# Designing an antibody Fv against a Caulobacter antitoxin protein

The surface this Fv covers is a loop and a neighboring helical stretch, where aromatic and aliphatic side chains lie beside acidic ones. It belongs to the antitoxin Xre/MbcA/ParS-like toxin-binding domain-containing protein of Caulobacter henricii.

Target sequence: MRTMSRCMNADLDQAHDAELLLASGRALSGSELASTVQQIADRSGDILGSKEHAYTWLQSHLIPAFGGKTAQQIIAQGWGQAILDYLDELRYGGRG

Starting Fv: VH: EVQLQESGAELVRPGTSVKMSCKAAGYTSRLLLFGWVKQRPGHGLEWIGDILNMFGITNYNEKFKGKATLTADTSSSTAYMQLSSLTSEDSALYYCARLPLLNPRVLDYWGQGTLVTVSA VL: DIVMTQSPASLSASVGETVTITCRASENIDDELTWYQQKQGKSPQLLVYNADNLFEGVPSRFSGSGSGTQFSLKINSLQPEDFGSYYCQHSLEYPLTFGTGTKLEIK

This is the structural model for those sequences.
Amino acid sequence: MRTMSRCMNADLDQAHDAELLLASGRALSGSELASTVQQIADRSGDILGSKEHAYTWLQSHLIPAFGGKTAQQIIAQGWGQAILDYLDELRYGGRG
Amino acid sequence: EVQLQESGAELVRPGTSVKMSCKAAGYTSRLLLFGWVKQRPGHGLEWIGDILNMFGITNYNEKFKGKATLTADTSSSTAYMQLSSLTSEDSALYYCARLPLLNPRVLDYWGQGTLVTVSA
Amino acid sequence: DIVMTQSPASLSASVGETVTITCRASENIDDELTWYQQKQGKSPQLLVYNADNLFEGVPSRFSGSGSGTQFSLKINSLQPEDFGSYYCQHSLEYPLTFGTGTKLEIK
């Protein structure tokens, strides 16, 4: 991943690292959790207002579809891929 | 469009269990919220519960706790419902349906139903 | 649990007529009201959500209205494919509950 061209966007490299970590299904805590939440927030500002609003949303917003848990809680439990899928639904709408 | 395919009809005896399935197709998201509804003549429609297909987050109607157990396969877009300790009151048509992630209390696409007949 | 009551229980009408079906909630549900159509031998289909929003693909002859505890589904200029049963459902809180149903029959 980091072996790609040095001209590639650093945020893209970080997003790929977070996606690989989330795909592993491993529970996260501490700095690893905080970094993962920040990376997701950094790529979600367009749908959540700003990167700062996205970070707050991930930490504090109770999501009905997840039984009233926050995104950070779901990420911490090893289910962060579900949060990425949810954010894709927000970005592209509920088509059906 | 989203399509839900349910497993076939079941003829079973009282006191046993039955497990039915619901498989979703025709969508781009791997994250699906599956709802289950019971329909019996004279009793209308009853919401049983729902399950988010990843890591088993469930909501149950209190009336069906202990009767129904909802599970899901995270890799195959399939949800399951098991009914236990069957009685004649469990004879019914059971639907699965999708609840949209952004409006998760509305049932927008429905399966064809699984008929369960409990007969002594 | 919030009890949803529909009236009439059954209704006969001719193609081309306009009909109205009502649904009452036992407590205030704001606009959290959903309508389903179930044709005989078929699964329910979503018609209206949030009281007055038509689901995709639903003909404009259907319209929903109401808020609080009183809701209506109106079908203008009935077509042969509109006959069947209609159910309301509240989406305010768990448990989700359905109305008692209205059977719409051809006269």
């Amino acid at each position: 991943m980091r072996t790609m061209s040095r001209c590639m966007n650093a945020d893209l490299d970080q997003a790929h690292d977070a996606e690989l970590l989330l795909a592993s299904g491993r529970a996260l805590s501490g700095s690893e959790l905080a970094s993962t939440v920040q990376q997701i927030a950094d790529r979600s500002g367009d749908i959540l207002g700003s990167k700062e609003h996205a970070y707050t949303w991930l930490q504090s917003h109770l999501i009905p579809a997840f039984g009233g848990k926050t995104a950070q809680q779901i990420i911490a439990q090893g289910w962060g891929q579900a949060i990425l899928d949810y954010l894709d639904e927000l970005r592209y709408g509920g088509r059906g | 469009e989203v399509q839900l395919q349910e497993s076939g009809a079941e003829l079973v005896r009282p006191g046993t269990s039955v497990k039915m399935s619901c498989k979703a197709a025709g969508y781009t998201s791997r994250l699906l919220l599956f709802g289950w509804v019971k329909q019996r003549p004279g009793h209308g429609l009853e919401w049983i519960g729902d399950i988010l297909n990843m890591f088993g987050i469930t909501n149950y109607n209190e009336k069906f706790k202990g009767k129904a157990t909802l599970t899901a396969d995270t890799s195959s877009s399939t949800a399951y419902m098991q009914l236990s300790s069957l009685t004649s009151e469990d004879s019914a048509l059971y639907y699965c349906a999708r609840l949209p992630l952004l409006n998760p209390r509305v049932l927008d696409y429905w399966g064809q139903g699984t008929l369960v007949t409990v007969s002594a | 649990d919030i009890v949803m009551t529909q009236s009439p229980a059954s209704l006969s009408a001719s193609v081309g007529e306009t009909v109205t079906i009502t649904c009452r909630a036992s407590e205030n549900i704001d606009d959290e009201l959903t309508w389903y159509q179930q044709k005989q031998g078929k699964s329910p289909q979503l018609l209206v959500y949030n009281a007055d929003n038509l689901f995709e693909g639903v003909p404009s002859r259907f319209s929903g209205s109401g808020s609080g505890t009183q809701f209506s589904l109106k079908i203008n200029s009935l077509q042969p494919e509109d006959f069947g049963s209609y159910y309301c459902q509240h989406s305010l809180e768990y448990p989700l509950t359905f109305g008692t149903g209205t059977k719409l029959e051809i006269k």

Every structure here is a prediction, and every effect on binding is computed from those structures rather than measured. Numbering runs sequentially along each chain. Binder residues are marked VH or VL, and unmarked residues belong to the target.

The target's loop presents Pro64, Ala65 and Phe66, and its helices present Ile74, Trp79, Gln81, Ala82, Asp85, Tyr86, Glu89 and Leu90. The starting Fv meets them with its VH CDR loops. Each design mutates the running best, which is initially the starting Fv.

## 1. VH Ile57Val

VH Ile57, in CDR-H2, rests against Phe66. What happens when VH Ile57Val shortens it by one carbon?

The design scores below the starting Fv. It yields no reliable model of the complex, so its contacts are unknown, but valine may be too short to cover the aromatic ring well.

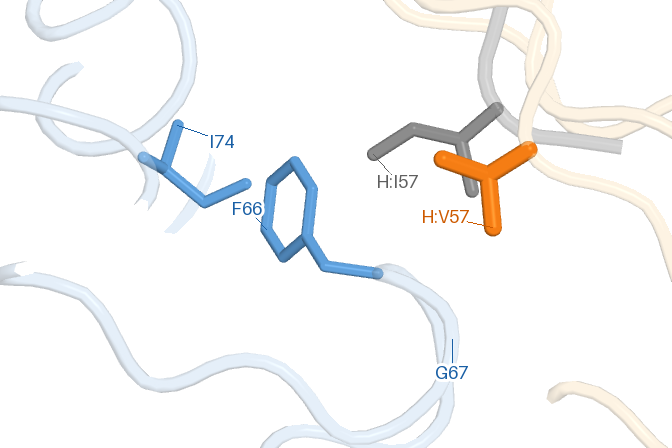
VH Ile57Val is shown with Phe66, Gly67 and Ile74, with the old side chain gray, the new one orange and target residues blue. The close-ups each come from a single predicted structure, whose polar contacts are dashed; only those that persist from model to model count as bonds in the text.

## 2. VH Arg30Asn, Leu52Tyr and Phe55Leu

VH Arg30, in CDR-H1, touches Gln81 and forms a salt bridge with Asp85. In CDR-H2, VH Leu52 contacts Phe66, while VH Phe55 lies against Ile74, Trp79 and Ala82. How does replacing all three play out?

The result is a poorer predicted binder, with no dependable placement on the target. Asparagine cannot form the salt bridge, and the other mutations move aromatic bulk within CDR-H2, but their effects cannot be separated.

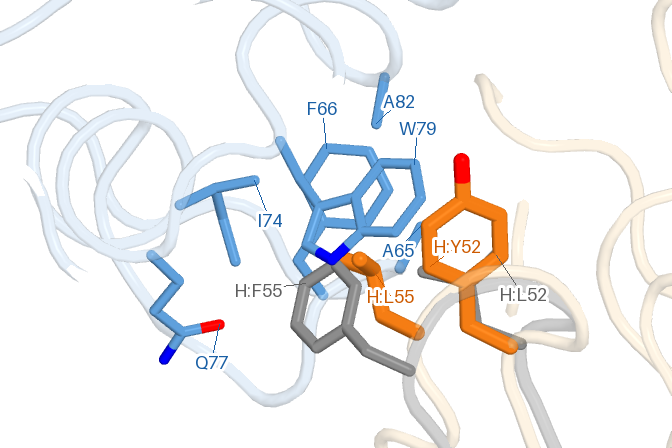
VH Phe55Leu and Leu52Tyr appear with Ala65, Phe66, Ile74, Trp79 and Ala82.

## 3. VH Arg30Gln, Leu33Ile and Tyr109Asp

VH Arg30 pairs with Asp85, VH Leu33 grazes Ala65, and VH Tyr109 in CDR-H3 makes no lasting target contact. What follows from glutamine, isoleucine and aspartate in their places?

This design underperforms in silico, and its binding geometry is uncertain. Removing a positive charge and adding a negative one may suit an acidic surface badly, though no single mutation can be blamed.

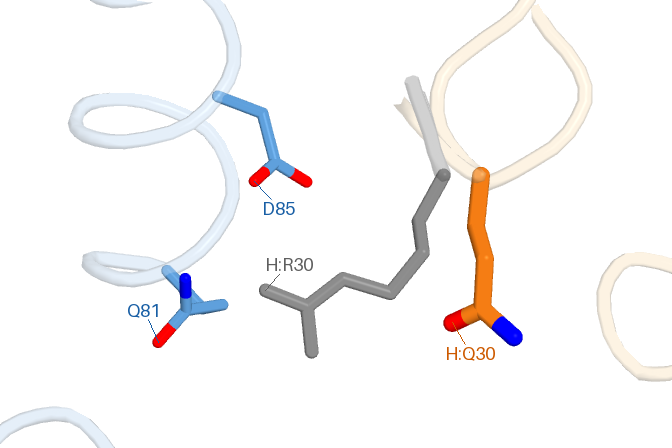
VH Arg30Gln is drawn beside Gln81 and Asp85.

## 4. VH Leu32Tyr, Phe55Pro and Asn103Glu

Neither VH Leu32 nor VH Asn103 steadily touches the target, whereas VH Phe55 meets Ile74, Trp79 and Ala82. What does a mutation in each VH CDR loop do?

The combination scores below the starting Fv, which remains the running best. Without a trustworthy model, the cause stays open, since any of the three could alter a loop's shape.

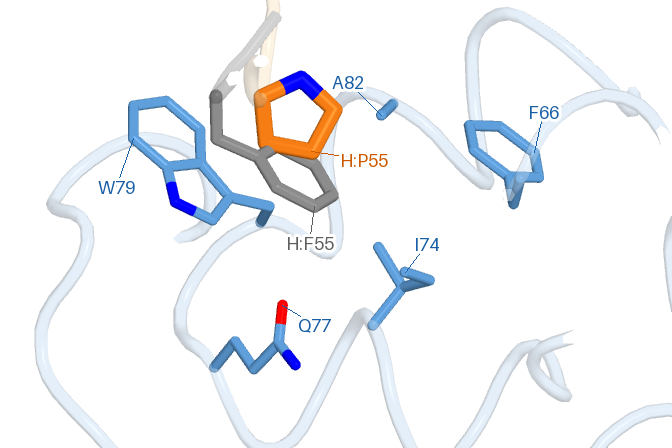
VH Phe55Pro is shown with Phe66, Ile74, Gln77, Trp79 and Ala82.

## 5. VH Ile57His

VH Ile57 contacts Phe66. How does histidine's flat, polar ring compare?

It outperforms isoleucine in silico, and this design becomes the running best. VH His57 keeps the Phe66 contact and also reaches Gly67. The ring plausibly fits against both the aromatic side chain and the backbone that glycine leaves exposed, a reach valine would lack.

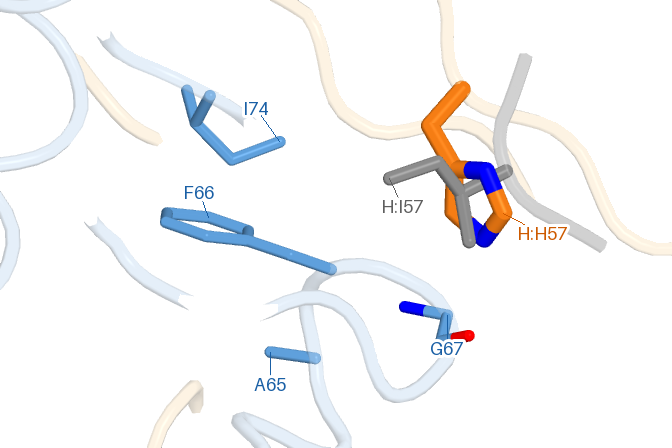
VH Ile57His appears with Ala65, Phe66, Gly67 and Ile74.

## 6. VH Met54Arg

VH Met54, in CDR-H2, lies against Trp79 and Ala82, with Asp85 nearby. What does a long, positively charged side chain do here?

The design is a poorer predicted binder than the running best. VH Arg54 only brushes Trp79 and Asp85, and VH Leu31 loses its contact with Phe66. In this version of the loop, arginine seems to give up nonpolar packing without gaining a firm charge pair.

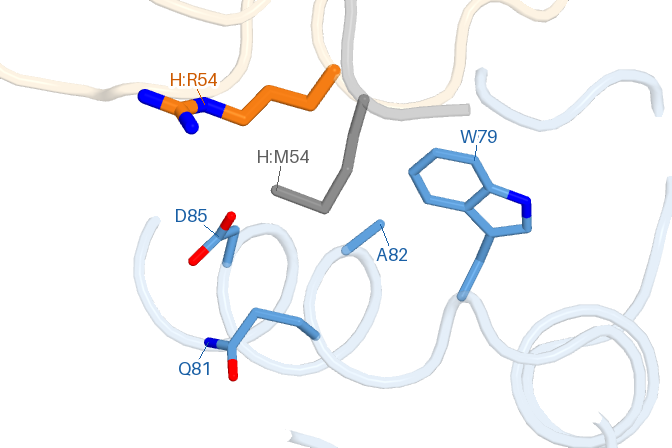
VH Met54Arg is drawn with Trp79, Gln81, Ala82 and Asp85.

## 7. VH Leu33Tyr, Met54Arg and Val106Ile

VH Met54 contacts Trp79 and Ala82, VH Leu33 skims Ala65, and VH Val106 has no stable target contact. What happens when arginine arrives with larger side chains at the other two positions?

This design scores far below the running best and cannot be placed reliably. The drop exceeds that from VH Met54Arg alone, suggesting that one or both larger residues crowd the loops.

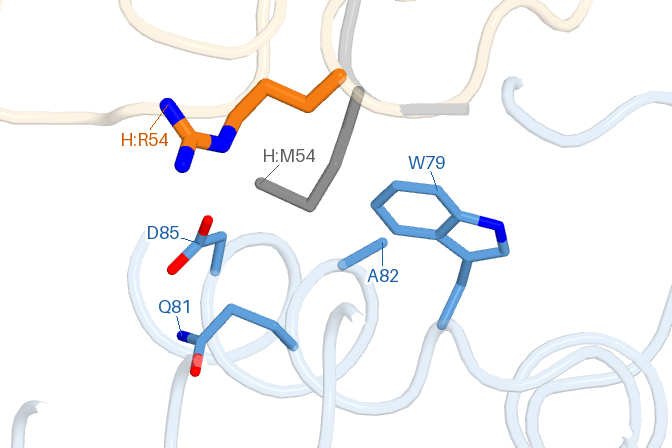
VH Met54Arg, laid onto the earlier design's pose, is shown with Trp79, Gln81, Ala82 and Asp85.

## 8. VH Phe55Pro

In the running best, VH Phe55 touches Phe66, Ile74, Trp79 and Ala82. What is the effect of proline as the only mutation?

It outperforms the running best in silico by a wide margin and is carried forward with VH His57. VH Pro55 contacts just Phe66 and Trp79, so the extent of contact does not explain the gain. Proline may stiffen CDR-H2 in a favorable shape while its compact ring fits against the aromatic side chains. Design 4 included this mutation, but with different companions and without VH His57.

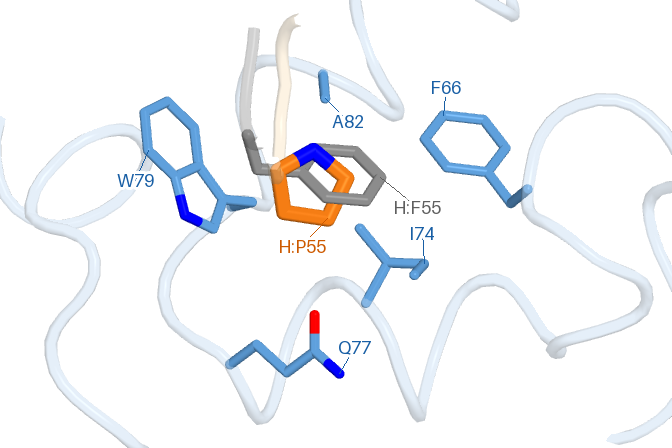
VH Phe55Pro appears with Phe66, Ile74, Gln77, Trp79 and Ala82.

## 9. VH Met54Arg

VH Met54 still contacts Trp79 and Ala82, but its neighbor is now proline. How does arginine fare in this setting?

The design scores about level with the running best, so methionine stays. VH Arg54 now lies against Trp79, though not Ala82. Arginine can pack well on a tryptophan ring, and the contrast with design 6 suggests that VH Pro55 helps it do so.

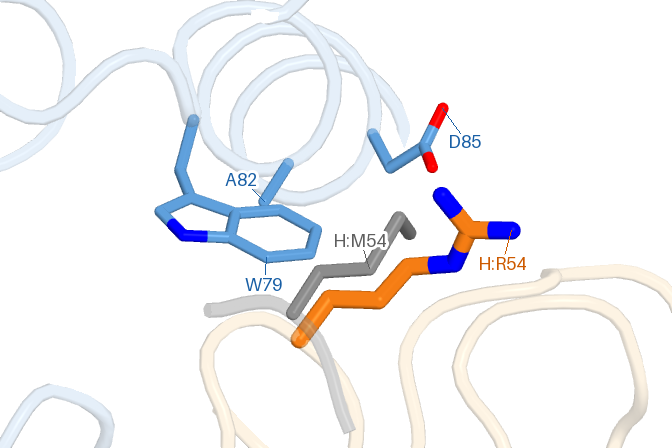
VH Met54Arg is shown beside Trp79, Ala82 and Asp85.

## 10. VH Leu31Gln

VH Leu31, in CDR-H1, sits among Phe66, Ala82, Asp85 and Tyr86. What changes when a polar amide takes its place?

The design is a far poorer predicted binder. VH Gln31 makes only glancing contact with Phe66, Ala82 and Asp85, and loses Tyr86. This largely nonpolar hollow probably offers an amide too little in return for shedding its water.

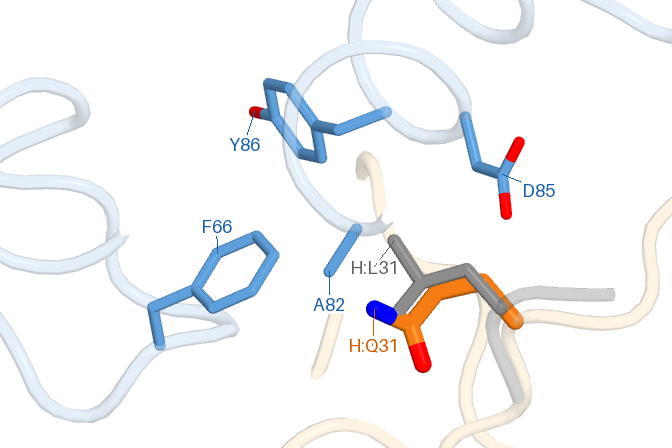
VH Leu31Gln is drawn with Phe66, Ala82, Asp85 and Tyr86.

## 11. VH Leu31Ile, Pro55Thr and Leu102Tyr

VH Leu31 fills that hollow, VH Pro55 touches Phe66 and Trp79, and VH Leu102 in CDR-H3 meets Tyr86, Glu89 and Leu90. What comes of mutating all three?

The design underperforms heavily in silico, and no dependable complex emerges. It reshapes both leucine sites and removes proline's backbone constraint, so several costs could be adding up.

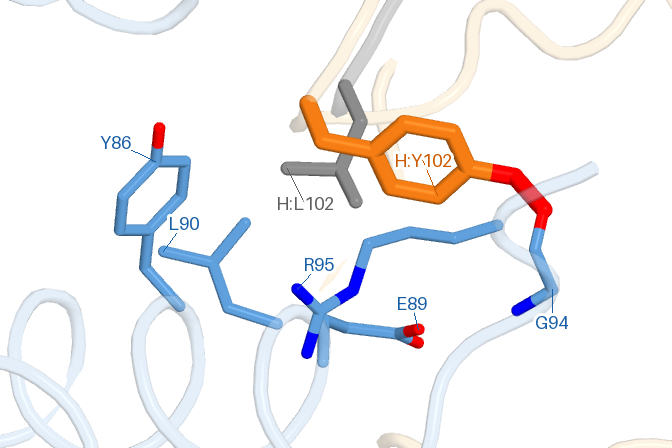
VH Leu102Tyr appears with Tyr86, Glu89, Leu90, Gly94 and Arg95.

## 12. VH Leu31Ile

VH Leu31 contacts Phe66, Ala82, Asp85 and Tyr86. How does its isomer compare, with nothing else changed?

Isoleucine scores below leucine. VH Ile31 keeps Ala82 and Asp85 but loses both aromatic partners, while VH Met54 picks up Gln81. Branching next to the backbone probably keeps it from reaching the rings. Together with glutamine's result, this suggests that both shape and nonpolar character matter here.

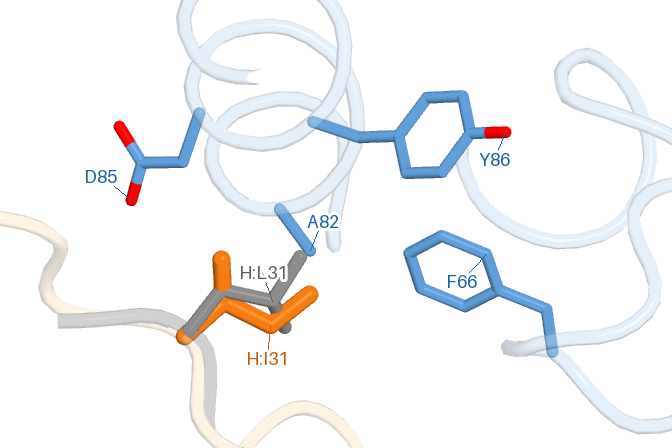
VH Leu31Ile is shown with Phe66, Ala82, Asp85 and Tyr86.

## 13. VH Leu102Tyr

VH Leu102 rests on Tyr86, Glu89 and Leu90. What does tyrosine do here on its own?

It makes a poorer predicted binder. VH Tyr102 loses Tyr86 and only skims Glu89 and Leu90, and VH Pro104 loses Pro64. The larger, rigid ring appears to fit badly and shift CDR-H3.

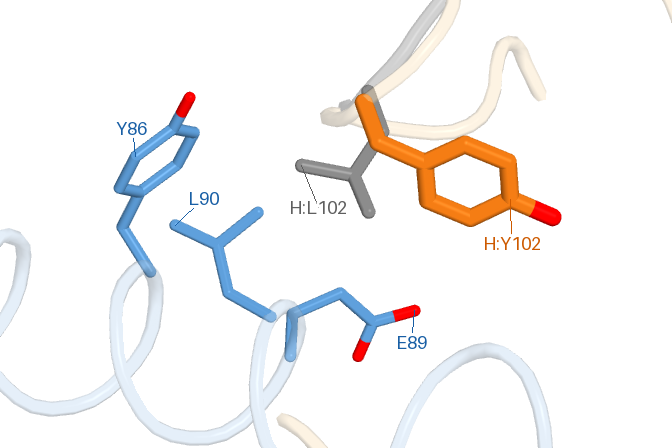
VH Leu102Tyr is drawn beside Tyr86, Glu89 and Leu90.

## 14. VH Met54Arg, VH His57Ile and VL Leu54Ala

VH Met54 touches Trp79 and Ala82, and VH His57 touches Phe66 and Gly67. VL Leu54, in CDR-L2, has no persistent target contact. What happens when these mutations, including a return to the original isoleucine, come together?

The design outperforms the running best in silico, and all three are carried forward. VH Arg54 lies on Trp79, VH Ile57 contacts Phe66 and now Lys69, and VL Ala54 still makes no steady contact. The proline-containing loop may position isoleucine differently than before, but no mutation can be credited individually.

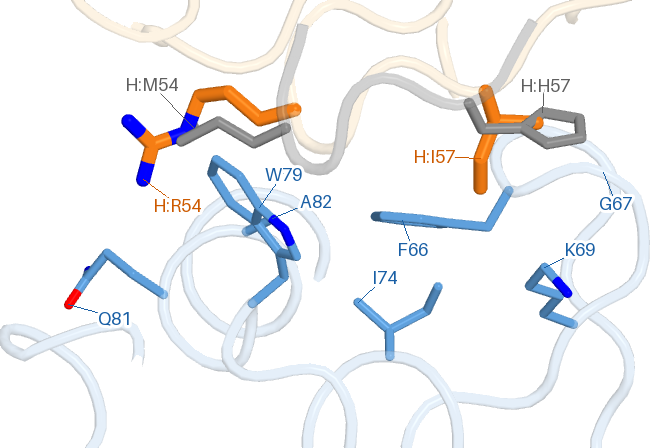
VH Met54Arg and His57Ile appear with Phe66, Gly67, Lys69, Trp79 and Ala82.

## 15. VH Pro55Leu, Leu101Phe and Leu102Met

VH Pro55 meets Phe66 and Trp79. In CDR-H3, VH Leu101 touches Ala65, Tyr86 and Glu89, and VH Leu102 touches Tyr86, Glu89 and Leu90. How does a different set of nonpolar side chains fare?

It scores far below the running best, with no reliable model of the complex. Hydrophobicity alone seems insufficient, though the loss of proline cannot be separated from the CDR-H3 changes.

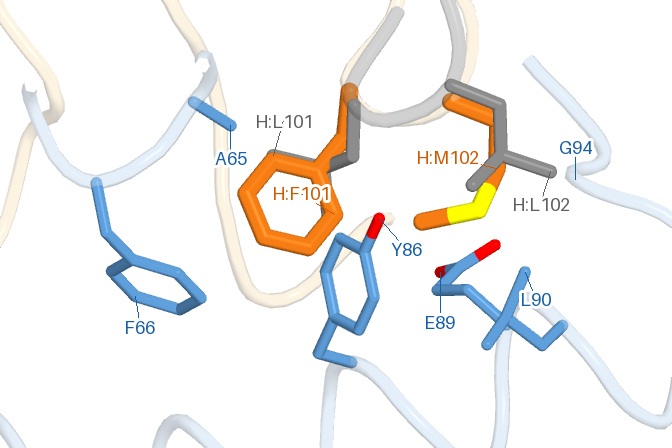
VH Leu102Met and Leu101Phe are shown with Ala65, Phe66, Tyr86, Glu89 and Leu90.

## The best design and what the predictions favor

Design 14 is the best overall, a far better predicted binder than the starting Fv, with a confidently modelled interface. It differs from the start by VH Met54Arg, VH Phe55Pro and VL Leu54Ala.

Final Fv: VH: EVQLQESGAELVRPGTSVKMSCKAAGYTSRLLLFGWVKQRPGHGLEWIGDILNRPGITNYNEKFKGKATLTADTSSSTAYMQLSSLTSEDSALYYCARLPLLNPRVLDYWGQGTLVTVSA VL: DIVMTQSPASLSASVGETVTITCRASENIDDELTWYQQKQGKSPQLLVYNADNAFEGVPSRFSGSGSGTQFSLKINSLQPEDFGSYYCQHSLEYPLTFGTGTKLEIK

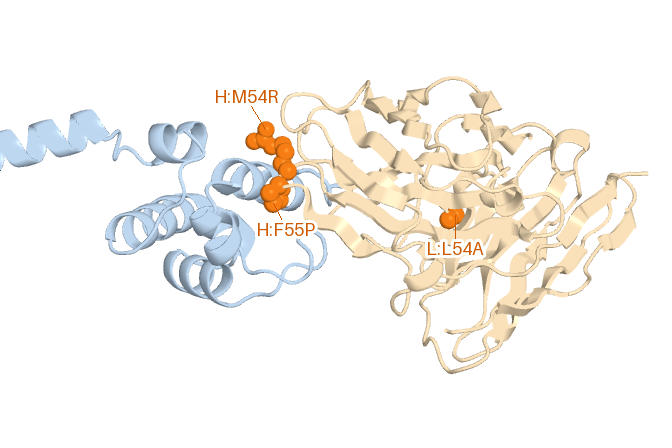
The final complex shows the target in pale blue, the binder in pale orange and side chains that differ from the start as orange spheres.

The predictions favor well-fitted nonpolar side chains against Phe66, Trp79 and Tyr86. The clearest preferences are leucine at VH 31, between Phe66 and Tyr86, proline at VH 55, against Phe66 and Trp79, and leucine at VH 102, on Tyr86, Glu89 and Leu90.

Other positions depend on their surroundings. VH 54 takes methionine against Trp79, or arginine once VH Pro55 is present. VH 57 takes histidine or isoleucine against Phe66, with the preference possibly shifting as the loop changes.

The final model also retains the VH Arg30 salt bridge to Asp85, VH Leu52 on Phe66, VH Leu101 on Ala65, Tyr86 and Glu89, and VH Pro104 on Pro64 and Ala65. Framework residue VH Thr74 touches Trp79. None of these is tested alone, so their support is weaker.

The predictions disfavor a polar or β-branched residue at VH 31, a shortened side chain at VH 57 and a bulky aromatic at VH 102. They also caution against changing several fitted contacts at once.